Changes to a minibinder against ribosomal protein uL5

The target was the bacterial large ribosomal subunit protein uL5.

Target sequence: MYRIQERYQKEIVPQLMREFTFKNVMQVPRIKKVVVNIGVGSETQTDSKALDAAVSDLIIVTGQKPVVAKARKSIANFKLREGKPIGVKVTLRGQRMWSFLDRLMNVALPRVRDFRGVSSEAFDGRGNYTLGLREQLVFPEIEYDKIDKLRGMEITVVTSAHTDDEGRRLLQLLGMPFSKRGA

Starting minibinder: GGEEAARDDRLVKKFQRILYHAIIVELEDEDVYQIFLVHMEKGTPAAQRRLRKAYRQYMGLDDQ

The two are predicted to dock like this:
């Protein structure tokens, strides 16, 4: 069991029970999955080498083979057609999820240039959190001399929280370095 | 005013981005509905019309 998962079970769950006065442990927010996505815009649709490079970067970062995310239905911007590739993604659960979260918070995020924390407001209204990384190089597994270009990724932490306050506190206790205002 | 319109636009754009991620992440439809309700509570009537349009398009309910 990873140390971060052990901390969740032994320390964070009881803390959340006290802070939010949950009636039973099944109500305590948990991390359901972590999804790492590299978006493919119109520019990357014309360059198959860029897609292959994005797939390679995700394999290196997550240790798991990605899948192509495709539009299954129309979305708000009207520009996506059903079946069109919109990104390459990896969905992490269980042990790989906990390992990735630990590396994200404790290795990758501190390597961000001029890092001042991640936004505490990037929640969706139901406790799911999305952060963007501008450079895959924040992960030390990525070799600078072997990349084709700098590319970013979006990381979404899907939780069972019912509110953003619950989700934010869960991630804060796990070690997510949210930006803070003065004391 | 222009400040209200700018805040409405940011709210709608945030929700549209959330819907985009919901497809990638594969959120359950019930969760997306709750997210929609949270954003509706924050919006003016003008923003609510845009939010409703986006949600209906996400759900495939966009009838004329």

All structures and binding outcomes described here were predicted by computation, and none was measured.

1. The first mutant carried I18->M and I24->P, both in the binder's first helix. I18 had rested on target D124, while I24 lay against target N37, I86 and K89 and hydrogen-bonded to K89 through its backbone. The mutant ranked far worse than its parent, the starting design. It had no reliable placement on the target, plausibly because proline distorted the helix, although the methionine may have contributed.

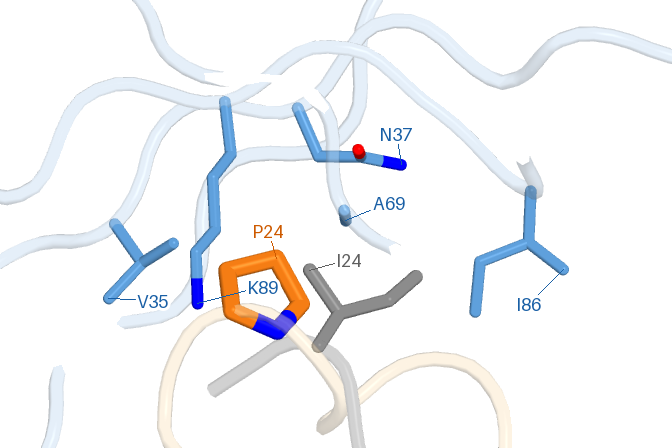
I24->P laid onto the parent's pose, with the old side chain gray, the new one orange, and target V35, N37, A69, I86 and K89 blue. Only one of the repeated predictions is pictured each time, with dashes for its possible hydrogen bonds; the discussion ignores those that don't recur across predictions.

2. Next, I24->N replaced the same isoleucine, alongside Q57->L in the third helix, where the glutamine had grazed target S74, I75, A76 and F78. Predicted binding was far weaker. N24 kept the backbone bond to target K89 but lost the packing, and L57 only brushed target S74. This suggested that position 24 needed a nonpolar side chain as well as its backbone bond.

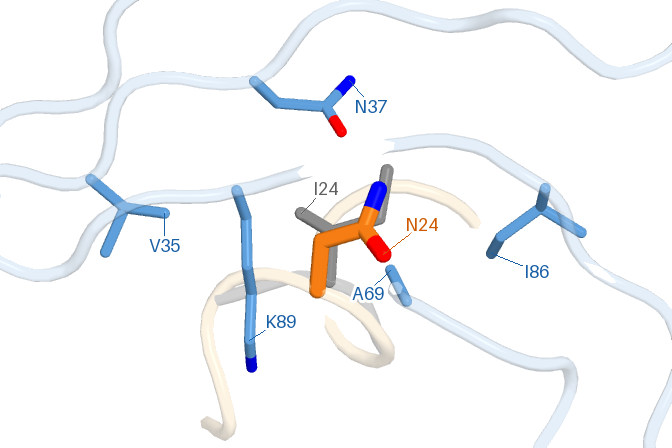
I24->N beside target N37, I86 and K89.

3. L19->R and Y20->L changed neighbors in the first helix. L19 had skimmed target A76, and Y20 had leaned on target I86 and hydrogen-bonded to its backbone. This mutant ranked worse. R19 and L20 made only glancing contact with target F78 and I86, respectively, and binder I23 came off target I75, so looser nonpolar packing may have been the cost.

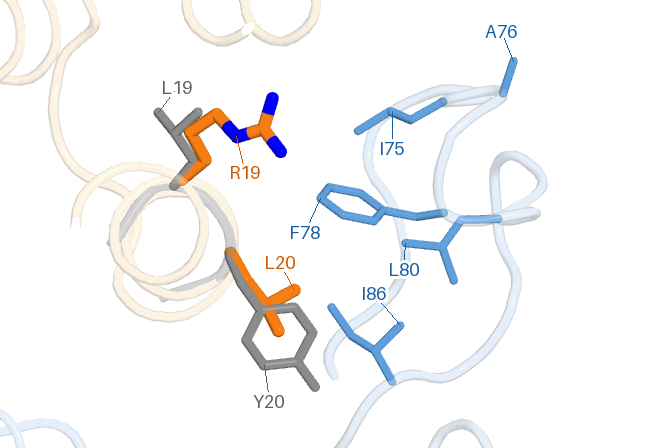
Y20->L and L19->R with target I75, A76, F78 and I86.

4. V25->I came with I35->V. Binder V25 had nestled against target V35, T156 and V158, with a backbone bond to target K33; I35, in the second helix, had lain on target D124 and R126. By the model, binding became less likely. Position 35 kept its partners, but binder I25 and L27 both lost their packing against target V158. The larger residue at 25 perhaps fitted the target's sheet less well.

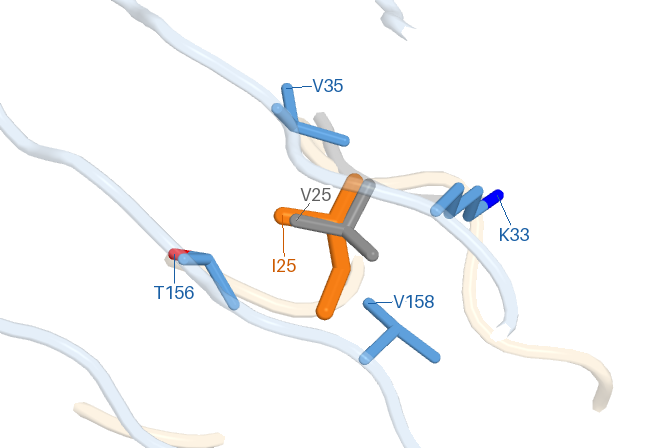
V25->I among target K33, V35, T156 and V158.

5. I35->W changed the residue lying on target D124 and R126, and D62->F changed a tail residue with no lasting target contact. The pair ranked far worse, and no dependable complex emerged. Crowding of the target's loop by tryptophan seemed the likeliest cause, though the changes were not tested apart.

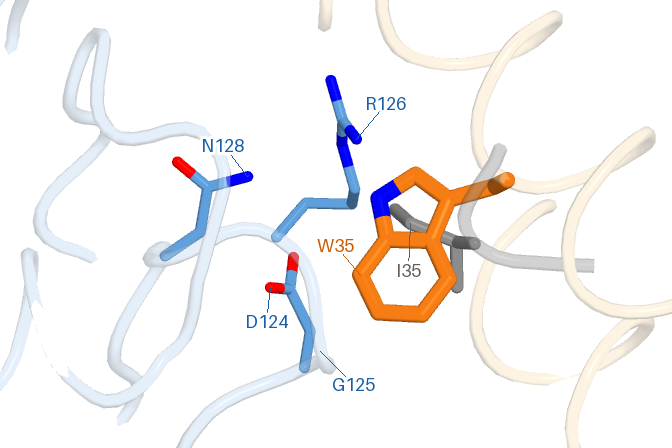
I35->W near target D124, G125, R126 and N128.

6. Y20->F and I24->R altered two binder residues that had shared target I86, with I24 also reaching target N37 and K89. The mutant was predicted to bind far more weakly and could not be placed with confidence. A long, positive arginine probably suited neither the nonpolar I86 nor the positive K89.

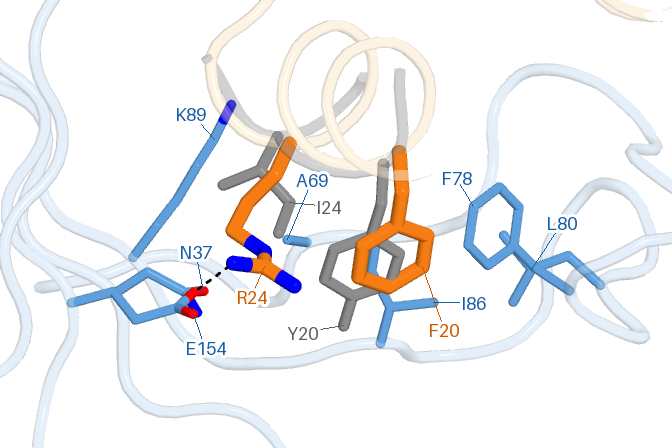
I24->R and Y20->F with target N37, F78, I86 and K89.

7. In L27->M with H39->Y, the binder's loop leucine had sat against target V158, and the histidine had just reached target D124. The result ranked below the parent. M27 left V158 for faint contacts with target R72, D124 and N128, Y39 remained peripheral, and binder V38 slipped off target G125. A new hydrogen bond from binder Q16 to target N77 apparently did not repay the lost packing.

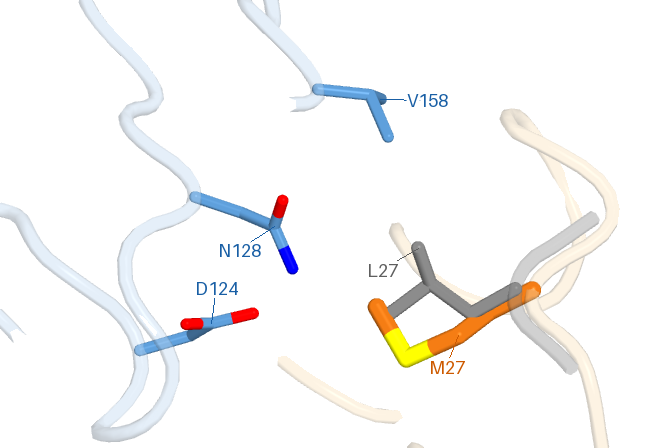
L27->M with target D124, N128 and V158.

8. Y20->A removed the ring that lay on target I86, while D31->N neutralized a second-helix residue at the fringe of target K32 and R126. The ranking was about the same. A20 settled against target F78, and N31 hydrogen-bonded to target N128. Either the tyrosine was dispensable or the new contacts made up for it.

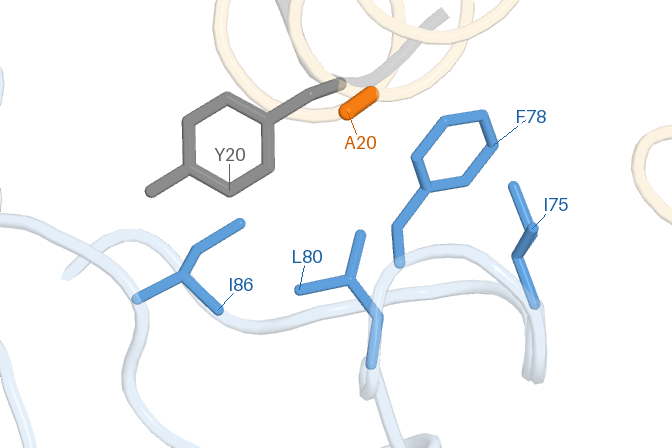
Y20->A near target I75, F78, L80 and I86.

9. D31->S revisited the aspartate near target K32 and R126, joined by K53->E at a third-helix position with no regular target partner. Predicted binding was essentially unchanged. Neither new residue engaged the target, and binder Y20 lost its hydrogen bond to target I86, which suggested that this bond mattered little.

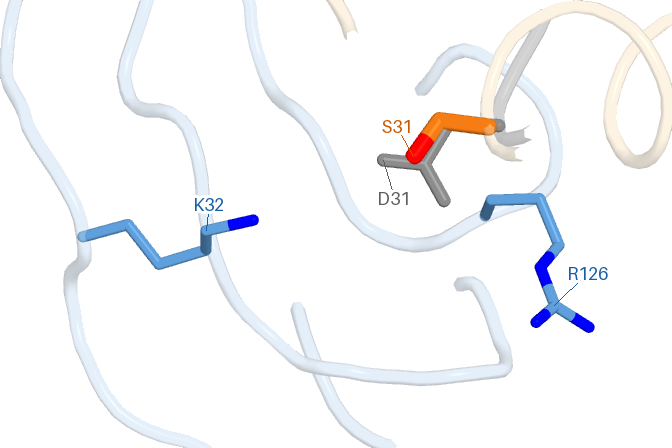
D31->S beside target K32 and R126.

10. I23->V shortened a side chain resting on target I75, again with K53->E away from the interface. This mutant ranked about level with the parent, which remained the starting design. V23 only grazed target A71, I75 and I86, and E53 found no partner, so close packing at position 23 appeared optional.

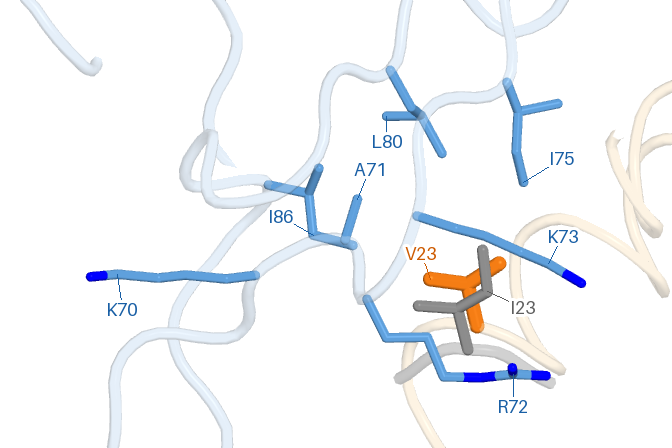
I23->V among target A71, I75 and I86.

11. Y33->E and Y58->E replaced two binder tyrosines. Y33, in the second helix, had made no sustained contact, and Y58, in the third, had a backbone hydrogen bond to target K73. The mutant ranked better and became the parent. E33 stayed clear of the target, while E58 lay against target I75. Binder K14 lost its bond to target F123, Y20 its bond to target I86, and I24 its packing on target K89. These contacts did not explain the gain, though added negative charge may have suited a site rich in lysine and arginine.

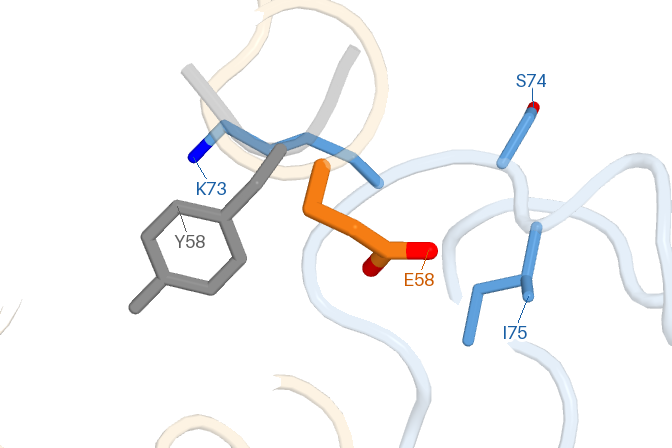
Y58->E beside target K73, S74 and I75.

12. On this new parent came Y20->P and E58->V. Y20 now only skirted target G39, I86 and E154, and E58 rested on target I75. The model found the mutant less likely to bind. P20 had no stable contact, V58 moved onto target F78, and binder V25 lost target V158. Helix strain from proline, or the lost charge, may have outweighed new hydrogen bonds from binder H21 to target T130 and T156.

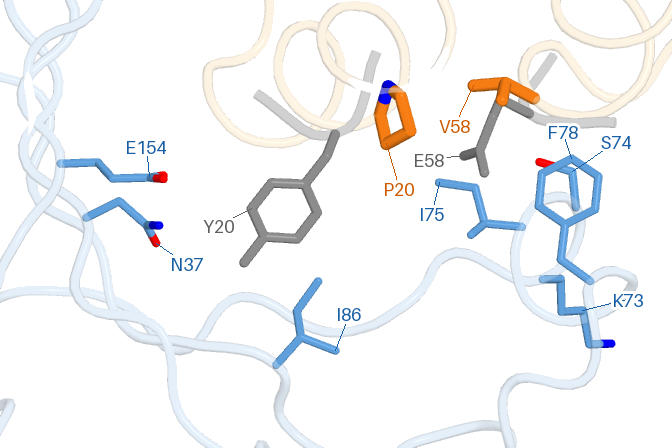
E58->V and Y20->P with target I75, F78, I86 and E154.

13. Y20->R and L27->K replaced the lightly engaged tyrosine and the leucine on target V158. Binding was predicted to be far weaker, with no trustworthy bound arrangement. Two added positive charges may have been repelled by the target's basic residues, and lysine was probably a poor partner for V158.

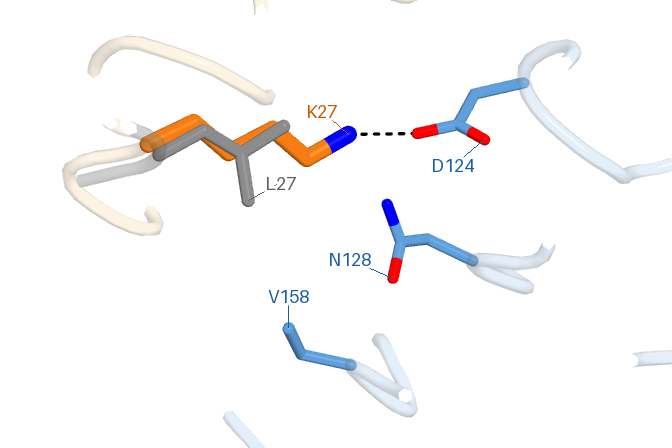
L27->K near target D124, N128 and V158.

14. K14->E and Q16->M lay earlier in the first helix, where K14 had hydrogen-bonded to the backbone of target E121 and Q16 had lightly met target N77. The mutant ranked worse. E14 lost touch with the target, and M16 merely brushed target F78. Glutamate could not donate lysine's hydrogen bond and may also have been repelled by E121.

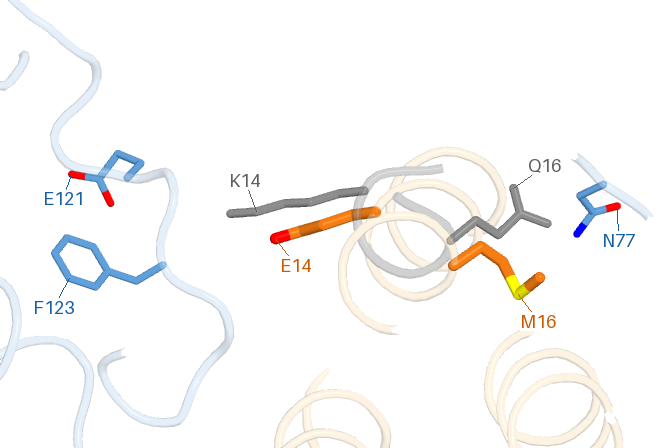
Q16->M and K14->E with target N77, E121 and F123.

15. K14->R and I35->L were conservative changes to the lysine bonded to target E121 and the isoleucine on target D124 and R126. Predicted binding weakened. Yet R14 bonded to the backbones of both target E121 and F123, and L35 kept the same partners. The contacts left this result unexplained, though side-chain shape may have mattered.

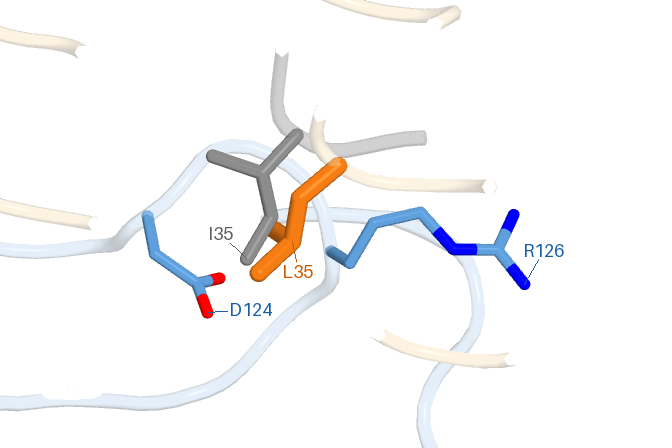
I35->L against target D124 and R126.

16. I18->A and H21->Y changed successive turns of the first helix, where I18 had touched target D124 and H21 had lain on target T130 and E154. This mutant ranked better, and both changes were kept. A18 and Y21 held the same partners, and binder V38 gained packing against target R126. A smaller residue beside the loop and a larger ring on the sheet may have seated the helices better, but neither change could be credited alone.

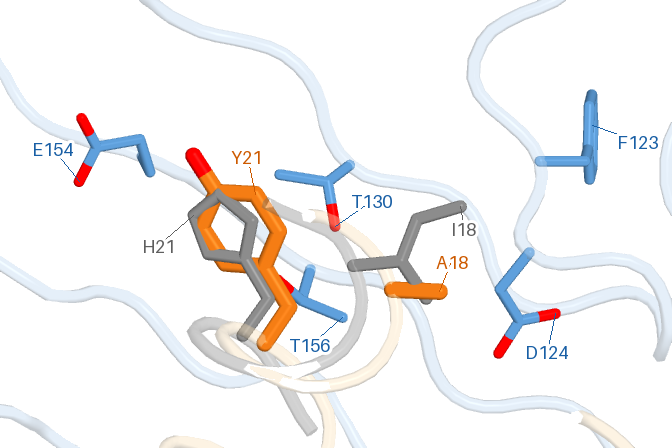
H21->Y and I18->A with target D124, T130 and E154.

That last mutant was the best design overall. It carried I18->A, H21->Y, Y33->E and Y58->E, ranked far better than the start, and had a confidently predicted interface.

Final sequence: GGEEAARDDRLVKKFQRALYYAIIVELEDEDVEQIFLVHMEKGTPAAQRRLRKAYRQEMGLDDQ

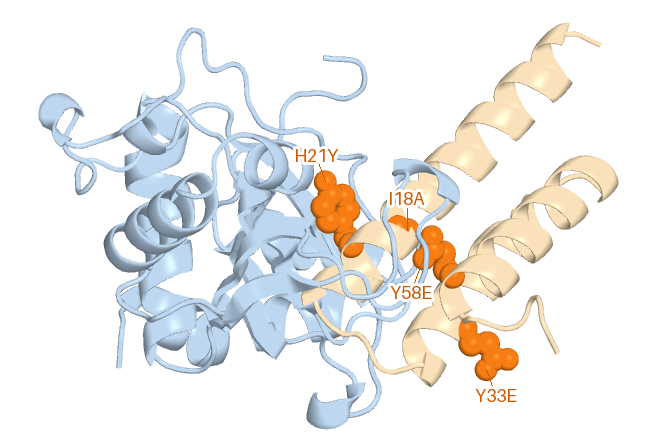
The final complex, with the target pale blue, the binder pale orange, and side chains that differ from the start as orange spheres.

Against this target, the predictions favored a nonpolar center on the target's sheet: binder I24 on N37 and I86, binder V25 on V35, T156 and V158, and binder L27 on V158. Backbone bonds joined I24 and V25 to target K89 and K33, and a tyrosine at binder position 21 covered target T130 and E154. Along the target's loop from E121 to R126, they favored lysine at binder position 14 as a hydrogen-bond donor, with compact nonpolar residues at 18, 35 and 38. Acidic residues suited the rim, where binder E26 and D29 formed salt bridges with target K89 and R72, and the glutamates at 33 and 58 were favored as a pair. Binder positions 23, 31 and 53 tolerated the changes tried, and position 20 accepted alanine alongside D31->N.

Because the changes came in pairs, what to avoid remained an inference. The predictions disfavored mutants with proline in the first helix, polar or charged residues at 24, added positive charge at 19, 20 or 27, or a bulky ring at 35. Even mutants with close substitutes at 14, 25, 27 and 35 ranked worse.